Engineer: The starting design is a nanobody against a glutathione S-transferase from Rhodobacterales.

Target: MKLYYAAASPFVRKVLIALHETNLLDQVEVVPVAVNPFSPGDVVPALNPLGKIPCLELADGTTLYDSRIITRYLSTLAPASEIYPDDDSLWDALTLEATADGIMDAAVTMIYELRIRPEDKVYKEFIDAQWQKIDRALSAIESRWMTQLNEQKNLPVLAVAAALDYVDFRHDDRNWRDTHPTLATWEAEIRERPSLVATIPVG

Starting design: EVQLVESGGGLVQTGDSLRLSCAASGSAANLNVDAWFRQAPGKQRELVARVDFLNEEDYADFAKVRFTISRDTAKQTVYLQMSSLRPEDTAVYYCAVITSDELYWGQGTQVTVSS

Predicted structure:
């Protein structure tokens, strides 16, 4: 299988975490690509018409995207890994993953506004609105999902760690720990997990 | 079990170069990530560079131009070549080996860069 990848993408990191947790790393070749909203190149749009990574190309040429589809597919290849629940708790776990993905989406949107928009067109109020989404989502995780974060090591839980680490990577000046001490304590403990240490964002 | 021993640290002047070495002993997985981290006084440990399971090299922004990671699999040794050292590079440098289910740390080697 081929994974189209960049080291700084939080959604790609979620797939890499899944590959570590399922022990499927030896079955995947990574293909480094450079993509951005203005110049996705020729390779990625041929696999995903949205021009976005991650993309997983199967041996038969079938392509899977986005990261949620890919990680669900990987769970079917390694059912003993239990990276997703198989009982009634599945839907709550998928909602947690969607919350983590939404944090990562907002954080990426802020980066595009800050770094690729012309300087005189940066819309600060829009950036702050994206941050308010992240802040509400962190509060919701602290109020609803801390039991799962403390007791489970499934992919939706690890996606929360990936989201927090991406906020550190790109938005460290927001000091999210100041208003979310329970998540801060949890993140300090989980960060030593091998799959998280191996996939620390760079770039 | 893997044991990691760092060497090559010391006191140097601004602008100097150092080469850190990390020798591994014991059994390691066939696919692993080798990494260098550093921890300055009063700060959290941070990634410097890694060689991933596909032999791709990744660097923190502060390291991209000045540092080079390399791996000699025959000697089970990972190197960090540091050039153009600055006082802010002063830290304890740790090597790490990450397998699918284990994380191993060295004891660290001190690097001190005088102004």
């Amino acid at each position: 299988m081929k994974l189209y990848y960049a080291a700084a993408s939080p959604f790609v990191r979620k797939v890499l975490i899944a590959l570590h947790e399922t022990n499927l790393l030896d079955q995947v070749e990574v293909v480094p690509v450079a993509v951005n909203p203005f110049s996705p190149g020729d390779v990625v749009p041929a696999l995903n018409p949205l021009g976005k990574i991650p993309c997983l190309e199967l041996a038969d040429g079938t392509t899977l995207y986005d990261s949620r589809i890919i990680t669900r597919y990987l769970s079917t290849l390694a059912p003993a890994s239990e990276i997703y629940p198989d009982d009634d708790s599945l839907w709550d776990a998928l909602t947690l993953e969607a919350t983590a993905d939404g944090i990562m989406d907002a954080a990426v949107t802020m980066i595009y506004e800050l770094r690729i928009r012309p300087e005189d067109k940066v819309y600060k109020e829009f950036i702050d609105a994206q941050w308010q989404k992240i802040d509400r989502a962190l509060s919701a995780i602290e109020s609803r999902w801390m039991t799962q974060l403390n007791e489970q090591k499934n992919l939706p839980v690890l996606a929360v760690a990936a989201a927090l680490d991406y906020v550190d990577f790109r938005h460290d000046d927001r000091n999210w720990r100041d208003t979310h001490p329970t998540l801060a304590t949890w993140e300090a403990e989980i960060r030593e997990r091998p799959s998280l240490v191996a996939t620390i964002p760079v770039g | 079990e893997v044991q990691l021993v760092e060497s090559g640290g010391g006191l140097v002047q601004t602008g100097d170069s150092l080469r850190l070495s990390c020798a591994a002993s014991g059994s390691a997985a066939n696919l692993n990530v080798d990494a260098w981290f550093r921890q300055a006084p009063g700060k959290q440990r941070e990634l410097v560079a890694r060689v991933d399971f596909l032999n791709e090299e990744d660097y923190a922004d502060f390291a991209k131009v000045r540092f080079t990671i390399s791996r000699d699999t025959a000697k089970q040794t990972v190197y960090l070549q540091m050039s153009s050292l600055r006082p802010e590079d002063t830290a304890v440098y740790y090597c790490a080996v990450i397998t699918s289910d284990e994380l191993y740390w060295g004891q660290g080697t001190q690097v001190t860069v005088s102004s």

How does it sit?

Analyst: Structures and outcomes here are all computer predictions, with no lab measurement behind them. Numbering runs sequentially along each chain, not by an antibody scheme. The binder's CDR3 and framework cover the target's C-terminal helix and following loop, with framework Phe37 against target Val197 and Ile200. CDR2 reaches that loop too, and joins CDR1 on a patch around target Leu25 and Val30.

Engineer: The first trial pairs p.Ser100Leu with p.Leu103Tyr in CDR3. Ser100 hydrogen-bonds to target Asn23, and Leu103 rests on target Glu192 and Val197. Does this improve, impair or maintain binding?

Analyst: It likely impairs it severely, and no reliable bound arrangement is predicted. Leucine lacks serine's hydroxyl and tyrosine needs more room than leucine, so either swap could be responsible.

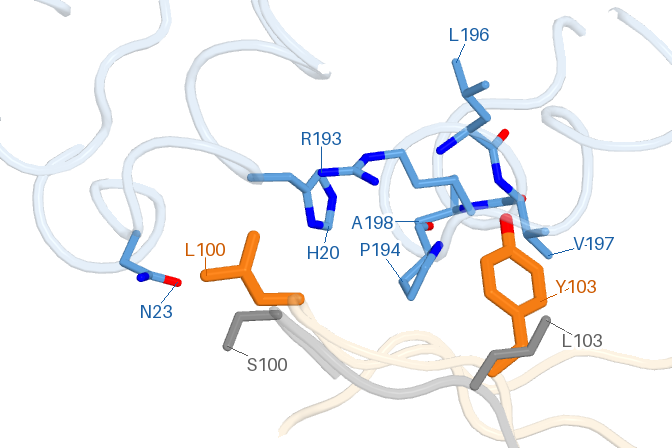
Binder swaps p.Ser100Leu and p.Leu103Tyr near target Asn23 and Val197, with old side chains gray, new ones orange and target residues blue. Dashes in these pictures mark polar contacts in a single prediction; the description keeps to bonds found in a majority of the models.

Engineer: Does p.Ser100Pro alone, replacing that partner of target Asn23, push affinity up or down?

Analyst: Far down, by prediction, with no dependable placement on the target. Proline has neither a hydroxyl nor a backbone NH, and its ring may constrain the loop awkwardly.

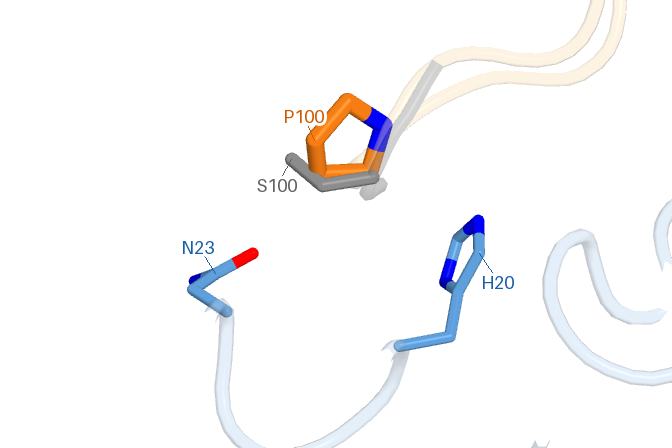
Binder swap p.Ser100Pro beside target His20 and Asn23.

Engineer: In CDR1, p.Ala28Ile and p.Ala29Thr replace residues with no consistent target contact. Rank this against the best design so far.

Analyst: The starting design is predicted to bind far more strongly, and the variant's position is uncertain. Contacts don't explain it, though two beta-branched residues might reshape the loop.

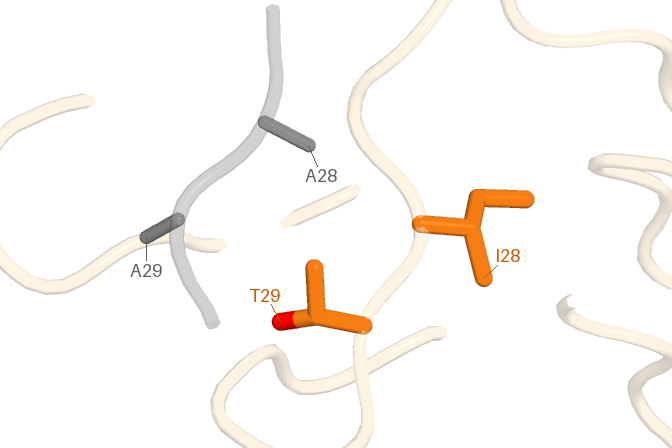
Binder swaps p.Ala28Ile and p.Ala29Thr, with no target residue close enough to draw.

Engineer: Now p.Leu31Lys with p.Glu102Met. Leu31 in CDR1 leans on target Leu25 and Asp26, while Glu102 in CDR3 grazes target Pro194. What is the expected effect?

Analyst: It is expected to diminish binding greatly, leaving no trustworthy complex. Lysine brings charge near a hydrophobic residue and methionine removes a charge from CDR3, but their effects can't be separated.

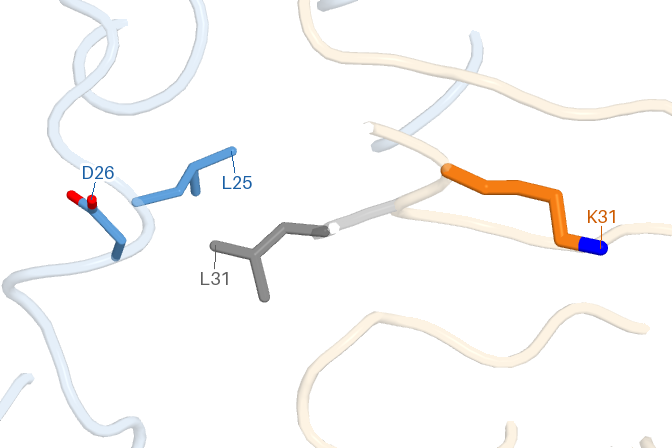
Binder swap p.Leu31Lys beside target Leu25 and Asp26.

Engineer: Take p.Leu31Ile, p.Ile98Val and p.Ser100Pro together. Leu31 touches target Leu25 and Asp26, Ser100 bonds to target Asn23, and Ile98 in CDR3 covers target Pro194, Val197 and Ala198. Is binding lower or higher?

Analyst: Much lower in the prediction, with no settled binding mode. The proline has that effect alone, so this says little about the other two swaps.

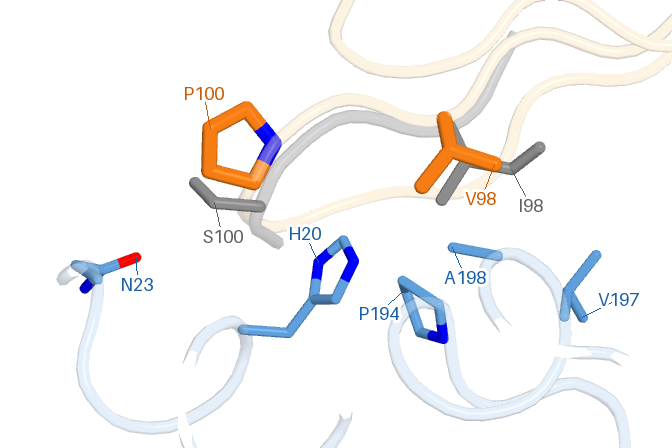
Binder swaps p.Ile98Val and p.Ser100Pro near target Asn23, Pro194, Val197 and Ala198.

Engineer: In CDR2, Arg50 hydrogen-bonds to the backbone of target Ala198 and Ile200, and Asp58 lies against target Val202. Classify p.Arg50Lys plus p.Asp58Met as affinity-enhancing, affinity-reducing or neutral.

Analyst: Strongly affinity-reducing, as modelled, and the binder can't be placed with confidence. Lysine keeps the charge but lacks arginine's broad fan of hydrogen-bond donors, which suits backbone carbonyls. The methionine could also contribute.

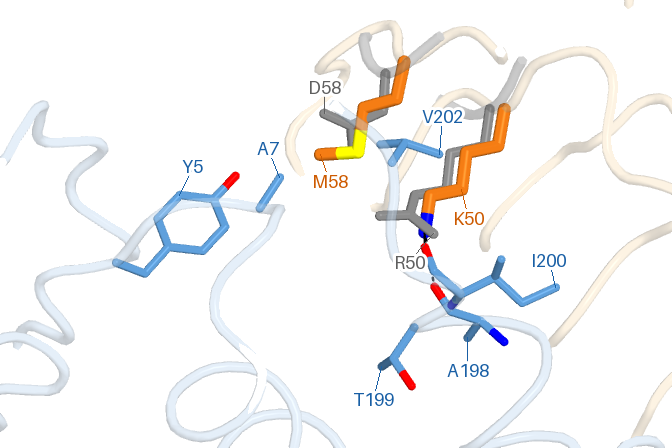
Binder swaps p.Arg50Lys and p.Asp58Met near target Ala198, Ile200 and Val202.

Engineer: Estimate the effect of p.Leu103Ile alone, where the leucine meets target Glu192 and Val197.

Analyst: It likely impairs binding severely, and no convincing complex emerges. Size and hydrophobicity are unchanged, so the shifted branch point may matter in this setting, but there are no reliable contacts to check.

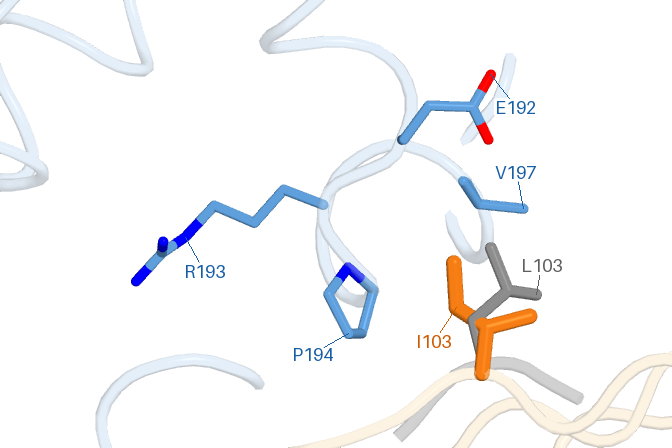
Binder swap p.Leu103Ile beside target Glu192, Pro194 and Val197.

Engineer: Next come p.Asp52Ile and p.Leu103His. Asp52 in CDR2 only brushes target Tyr5, and Leu103 sits on target Glu192 and Val197. Up or down?

Analyst: Predicted affinity goes far down, with the docking unresolved. A polar ring may suit the valine poorly, or losing the aspartate may disturb CDR2.

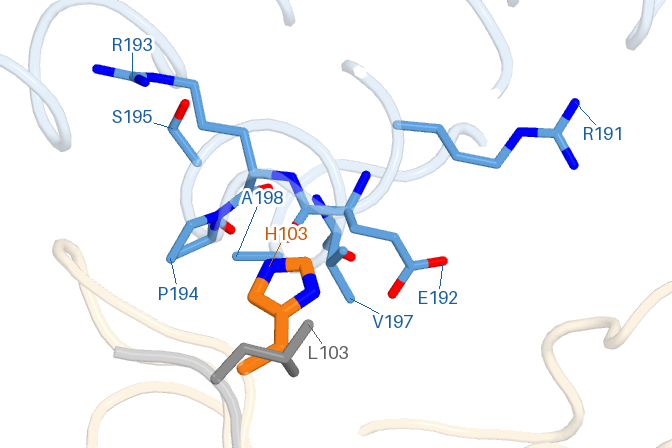
Binder swap p.Leu103His near target Glu192, Pro194 and Val197.

Engineer: Rank p.Arg50Asn, p.Tyr59Arg and p.Ile98Leu together against the best design so far. Arg50 holds the target backbone at Ala198 and Ile200, Tyr59 in CDR2 skims target Val202, and Ile98 contacts target Pro194, Val197 and Ala198.

Analyst: The starting design is predicted to be far stronger, and the variant finds no clear seat. Asparagine is probably too short to replace arginine's bonds, though no swap is isolated.

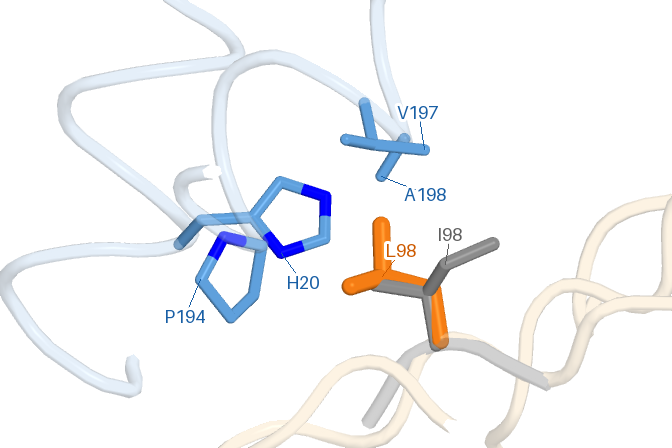
Binder swap p.Ile98Leu beside target Pro194, Val197 and Ala198.

Engineer: What should I expect from p.Leu31Asn with p.Arg50Ile? They replace the contact with target Leu25 and Asp26, and the donor to the backbone of target Ala198 and Ile200.

Analyst: Expect much weaker binding, with no credible modelled arrangement. Isoleucine's side chain cannot hydrogen-bond. Every replacement of Arg50 fares badly, which suggests it matters, but each comes with other swaps.

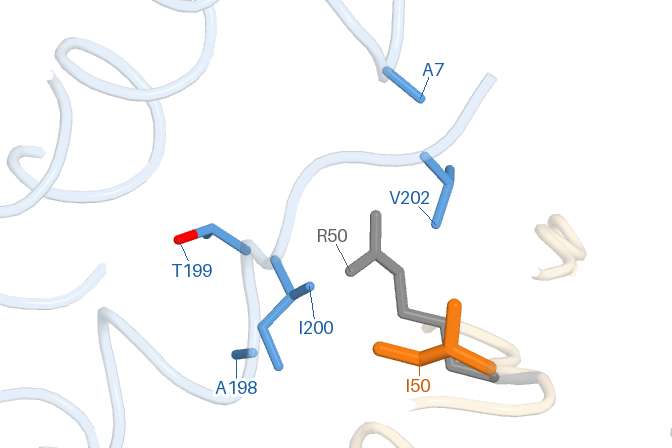
Binder swap p.Arg50Ile near target Ala198, Thr199 and Ile200.

Engineer: Consider p.Glu56Val with p.Ser100Thr. Glu56 in CDR2 just reaches target Pro32, and Ser100 bonds to target Asn23. Lower or higher?

Analyst: Neither; predicted binding is essentially the same, so the starting design stays. Thr100 keeps the hydrogen bond and also presses against Asn23, while Val56 grazes target Tyr5 and Val30. Binder Leu31 loses target Leu25. The retained hydroxyl may explain the tolerance here.

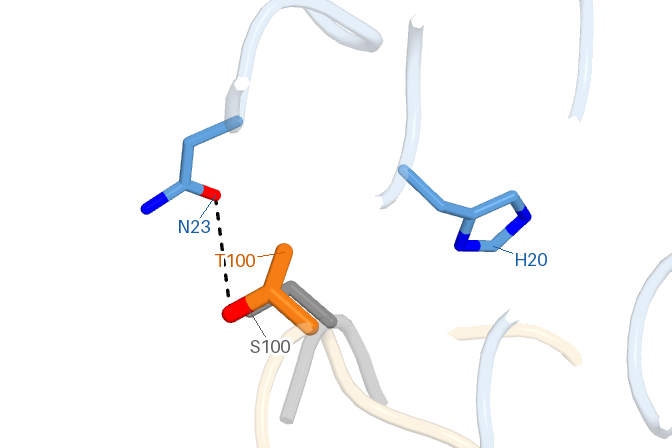
Binder swap p.Ser100Thr near target His20 and Asn23.

Engineer: Classify p.Asp34Glu with p.Phe53Trp. Asp34 in CDR1 has no lasting target contact, and Phe53 in CDR2 rests on target Leu25.

Analyst: Strongly affinity-enhancing in the prediction, making this the best design so far, with both swaps carried forward. Trp53 spans target Leu16 and Leu25, while Glu34 still makes no steady contact. Binder Leu31 gives up its packing on target Leu25 and Asp26, but binder Asn32 now meets Leu25 and hydrogen-bonds to target His20. The larger ring plausibly covers the leucines better, although Glu34 could help indirectly.

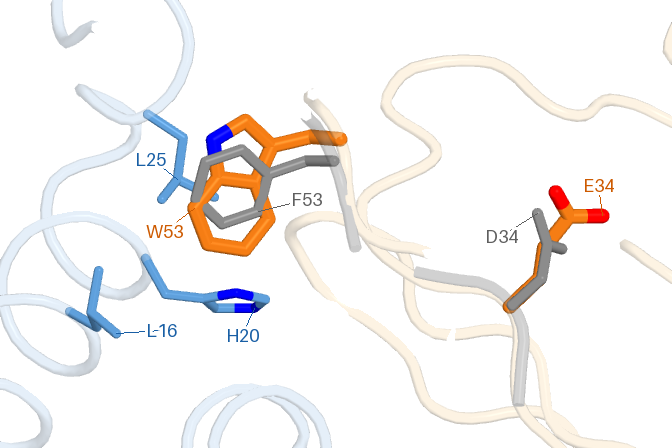
Binder swaps p.Phe53Trp and p.Asp34Glu, with target Leu16, His20 and Leu25.

Engineer: On this design, Ser100 hydrogen-bonds through its backbone to target His20. Does p.Ser100Thr improve, impair or maintain binding?

Analyst: It likely impairs it greatly. Thr100 makes only glancing contact with target His20 and Asn23, and binder Asn32 loses its bond to His20. Threonine is tolerated in the earlier pair, so the cost seems to depend on context: its extra methyl may fit poorly when the loop lies against His20.

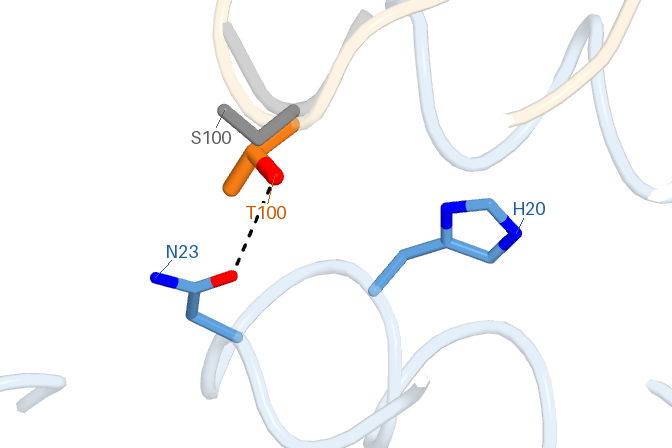
Binder swap p.Ser100Thr beside target His20 and Asn23.

Engineer: Does p.Leu54Trp push affinity up or down? The CDR2 leucine lies on target Val30.

Analyst: Up, by prediction, and it joins the best design so far. Trp54 contacts target Leu16, Leu19, Leu25 and Val30, and hydrogen-bonds to the backbone of target Val28. Its broad ring and NH seem suited to this hydrophobic patch between helix and strand, apparently outweighing binder Asn32's lost contacts with target His20 and Leu25.

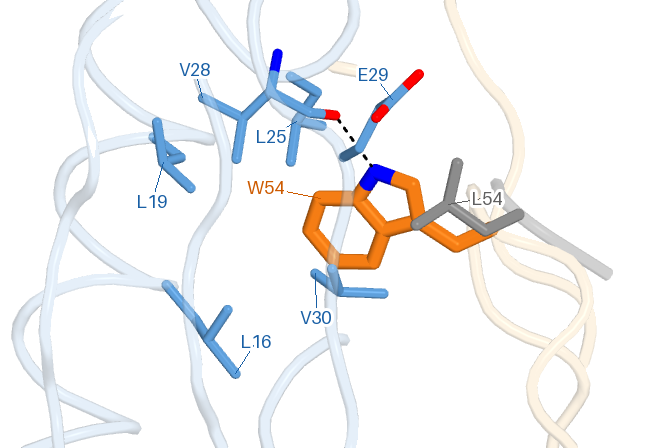
Binder swap p.Leu54Trp among target Leu16, Leu19, Leu25, Val28 and Val30.

Engineer: Asp58 still lies against target Val202. Rank p.Asp58Glu against the best design so far.

Analyst: The design with aspartate is predicted to bind far more strongly, and it stays. Glu58 keeps Val202, reaches target Ala7 and hydrogen-bonds to target Tyr5, so the contacts don't explain the drop. Perhaps the longer side chain carries its charge into an unfavorable spot.

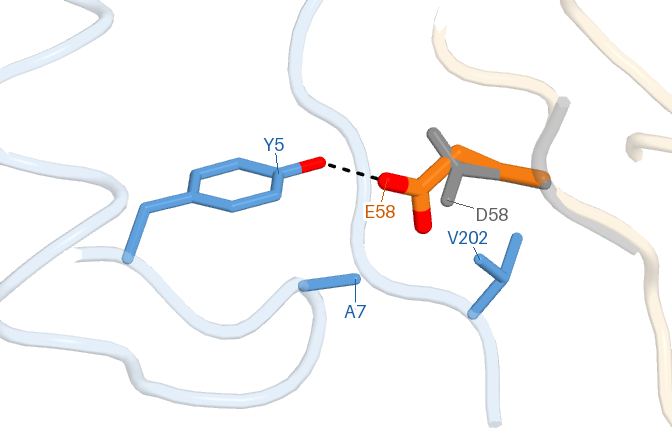
Binder swap p.Asp58Glu near target Tyr5, Ala7 and Val202.

Engineer: What is expected from p.Leu31Ile, p.Asp58Asn and p.Leu103Ile together? Leu31 now only brushes target Asp26, Asp58 meets target Val202, and Leu103 rests on target Val197.

Analyst: They are expected to enhance binding, and all three are kept. Ile31 has no steady contact, Asn58 retains Val202, and Ile103 covers target Pro194 as well as Val197. Binder Asn32 regains target His20 and Leu25, while binder Trp54 loses target Leu19, Leu25 and the Val28 bond. A neutral residue beside Val202 or wider helix coverage could help, but no swap earns sole credit. Since p.Leu103Ile alone badly hurts the starting design's predicted binding, its surroundings evidently matter.

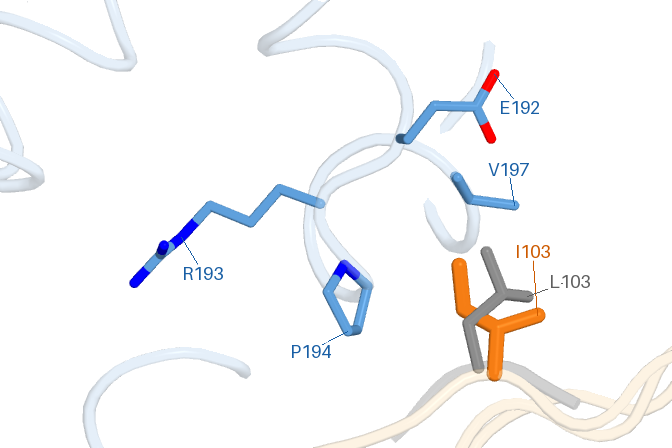
Binder swap p.Leu103Ile beside target Glu192, Pro194 and Val197.

Engineer: Which design comes out best overall?

Analyst: This last one, carrying p.Leu31Ile, p.Asp34Glu, p.Phe53Trp, p.Leu54Trp, p.Asp58Asn and p.Leu103Ile. Its interface is confidently modelled, and its predicted binding is far better than the start's.

Final design: EVQLVESGGGLVQTGDSLRLSCAASGSAANINVEAWFRQAPGKQRELVARVDWWNEENYADFAKVRFTISRDTAKQTVYLQMSSLRPEDTAVYYCAVITSDEIYWGQGTQVTVSS

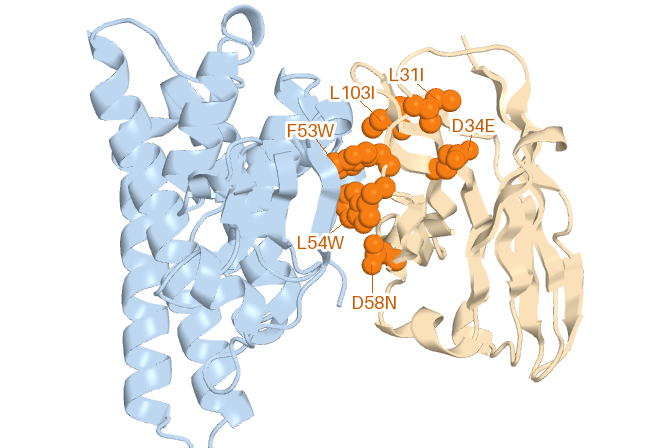
The whole final complex, target pale blue and binder pale orange, with side chains that differ from the start as orange spheres.

Engineer: So what does this target want from a binder?

Analyst: The predictions favor large aromatics at binder positions 53 and 54, covering target Leu16, Leu25, Val30 and Tyr5, with the clearest single-swap evidence for Trp54. They also favor hydrophobic cover for target Pro194, Val197, Ala198 and Ile200, supplied by binder Val33, Phe37, Leu47, Ile98 and Ile103.

Polar contacts complete the modelled interface. Binder Arg50 bonds to the backbone of target Ile200, Asn32 to target His20, Ser100 to target Asn23, Glu56 to target Tyr5 and Gln44 to target Arg191, while binder Arg45 forms a salt bridge with target Glu192. Several of these are never varied, so their importance is inferred.

The predictions favor a short side chain at binder position 58 and serine at 100. They argue against glutamate at 58, proline at 100 and, less directly, replacing Arg50 or putting polar rings at 103. Even conservative swaps at 100 and 103 need judging afresh in each design.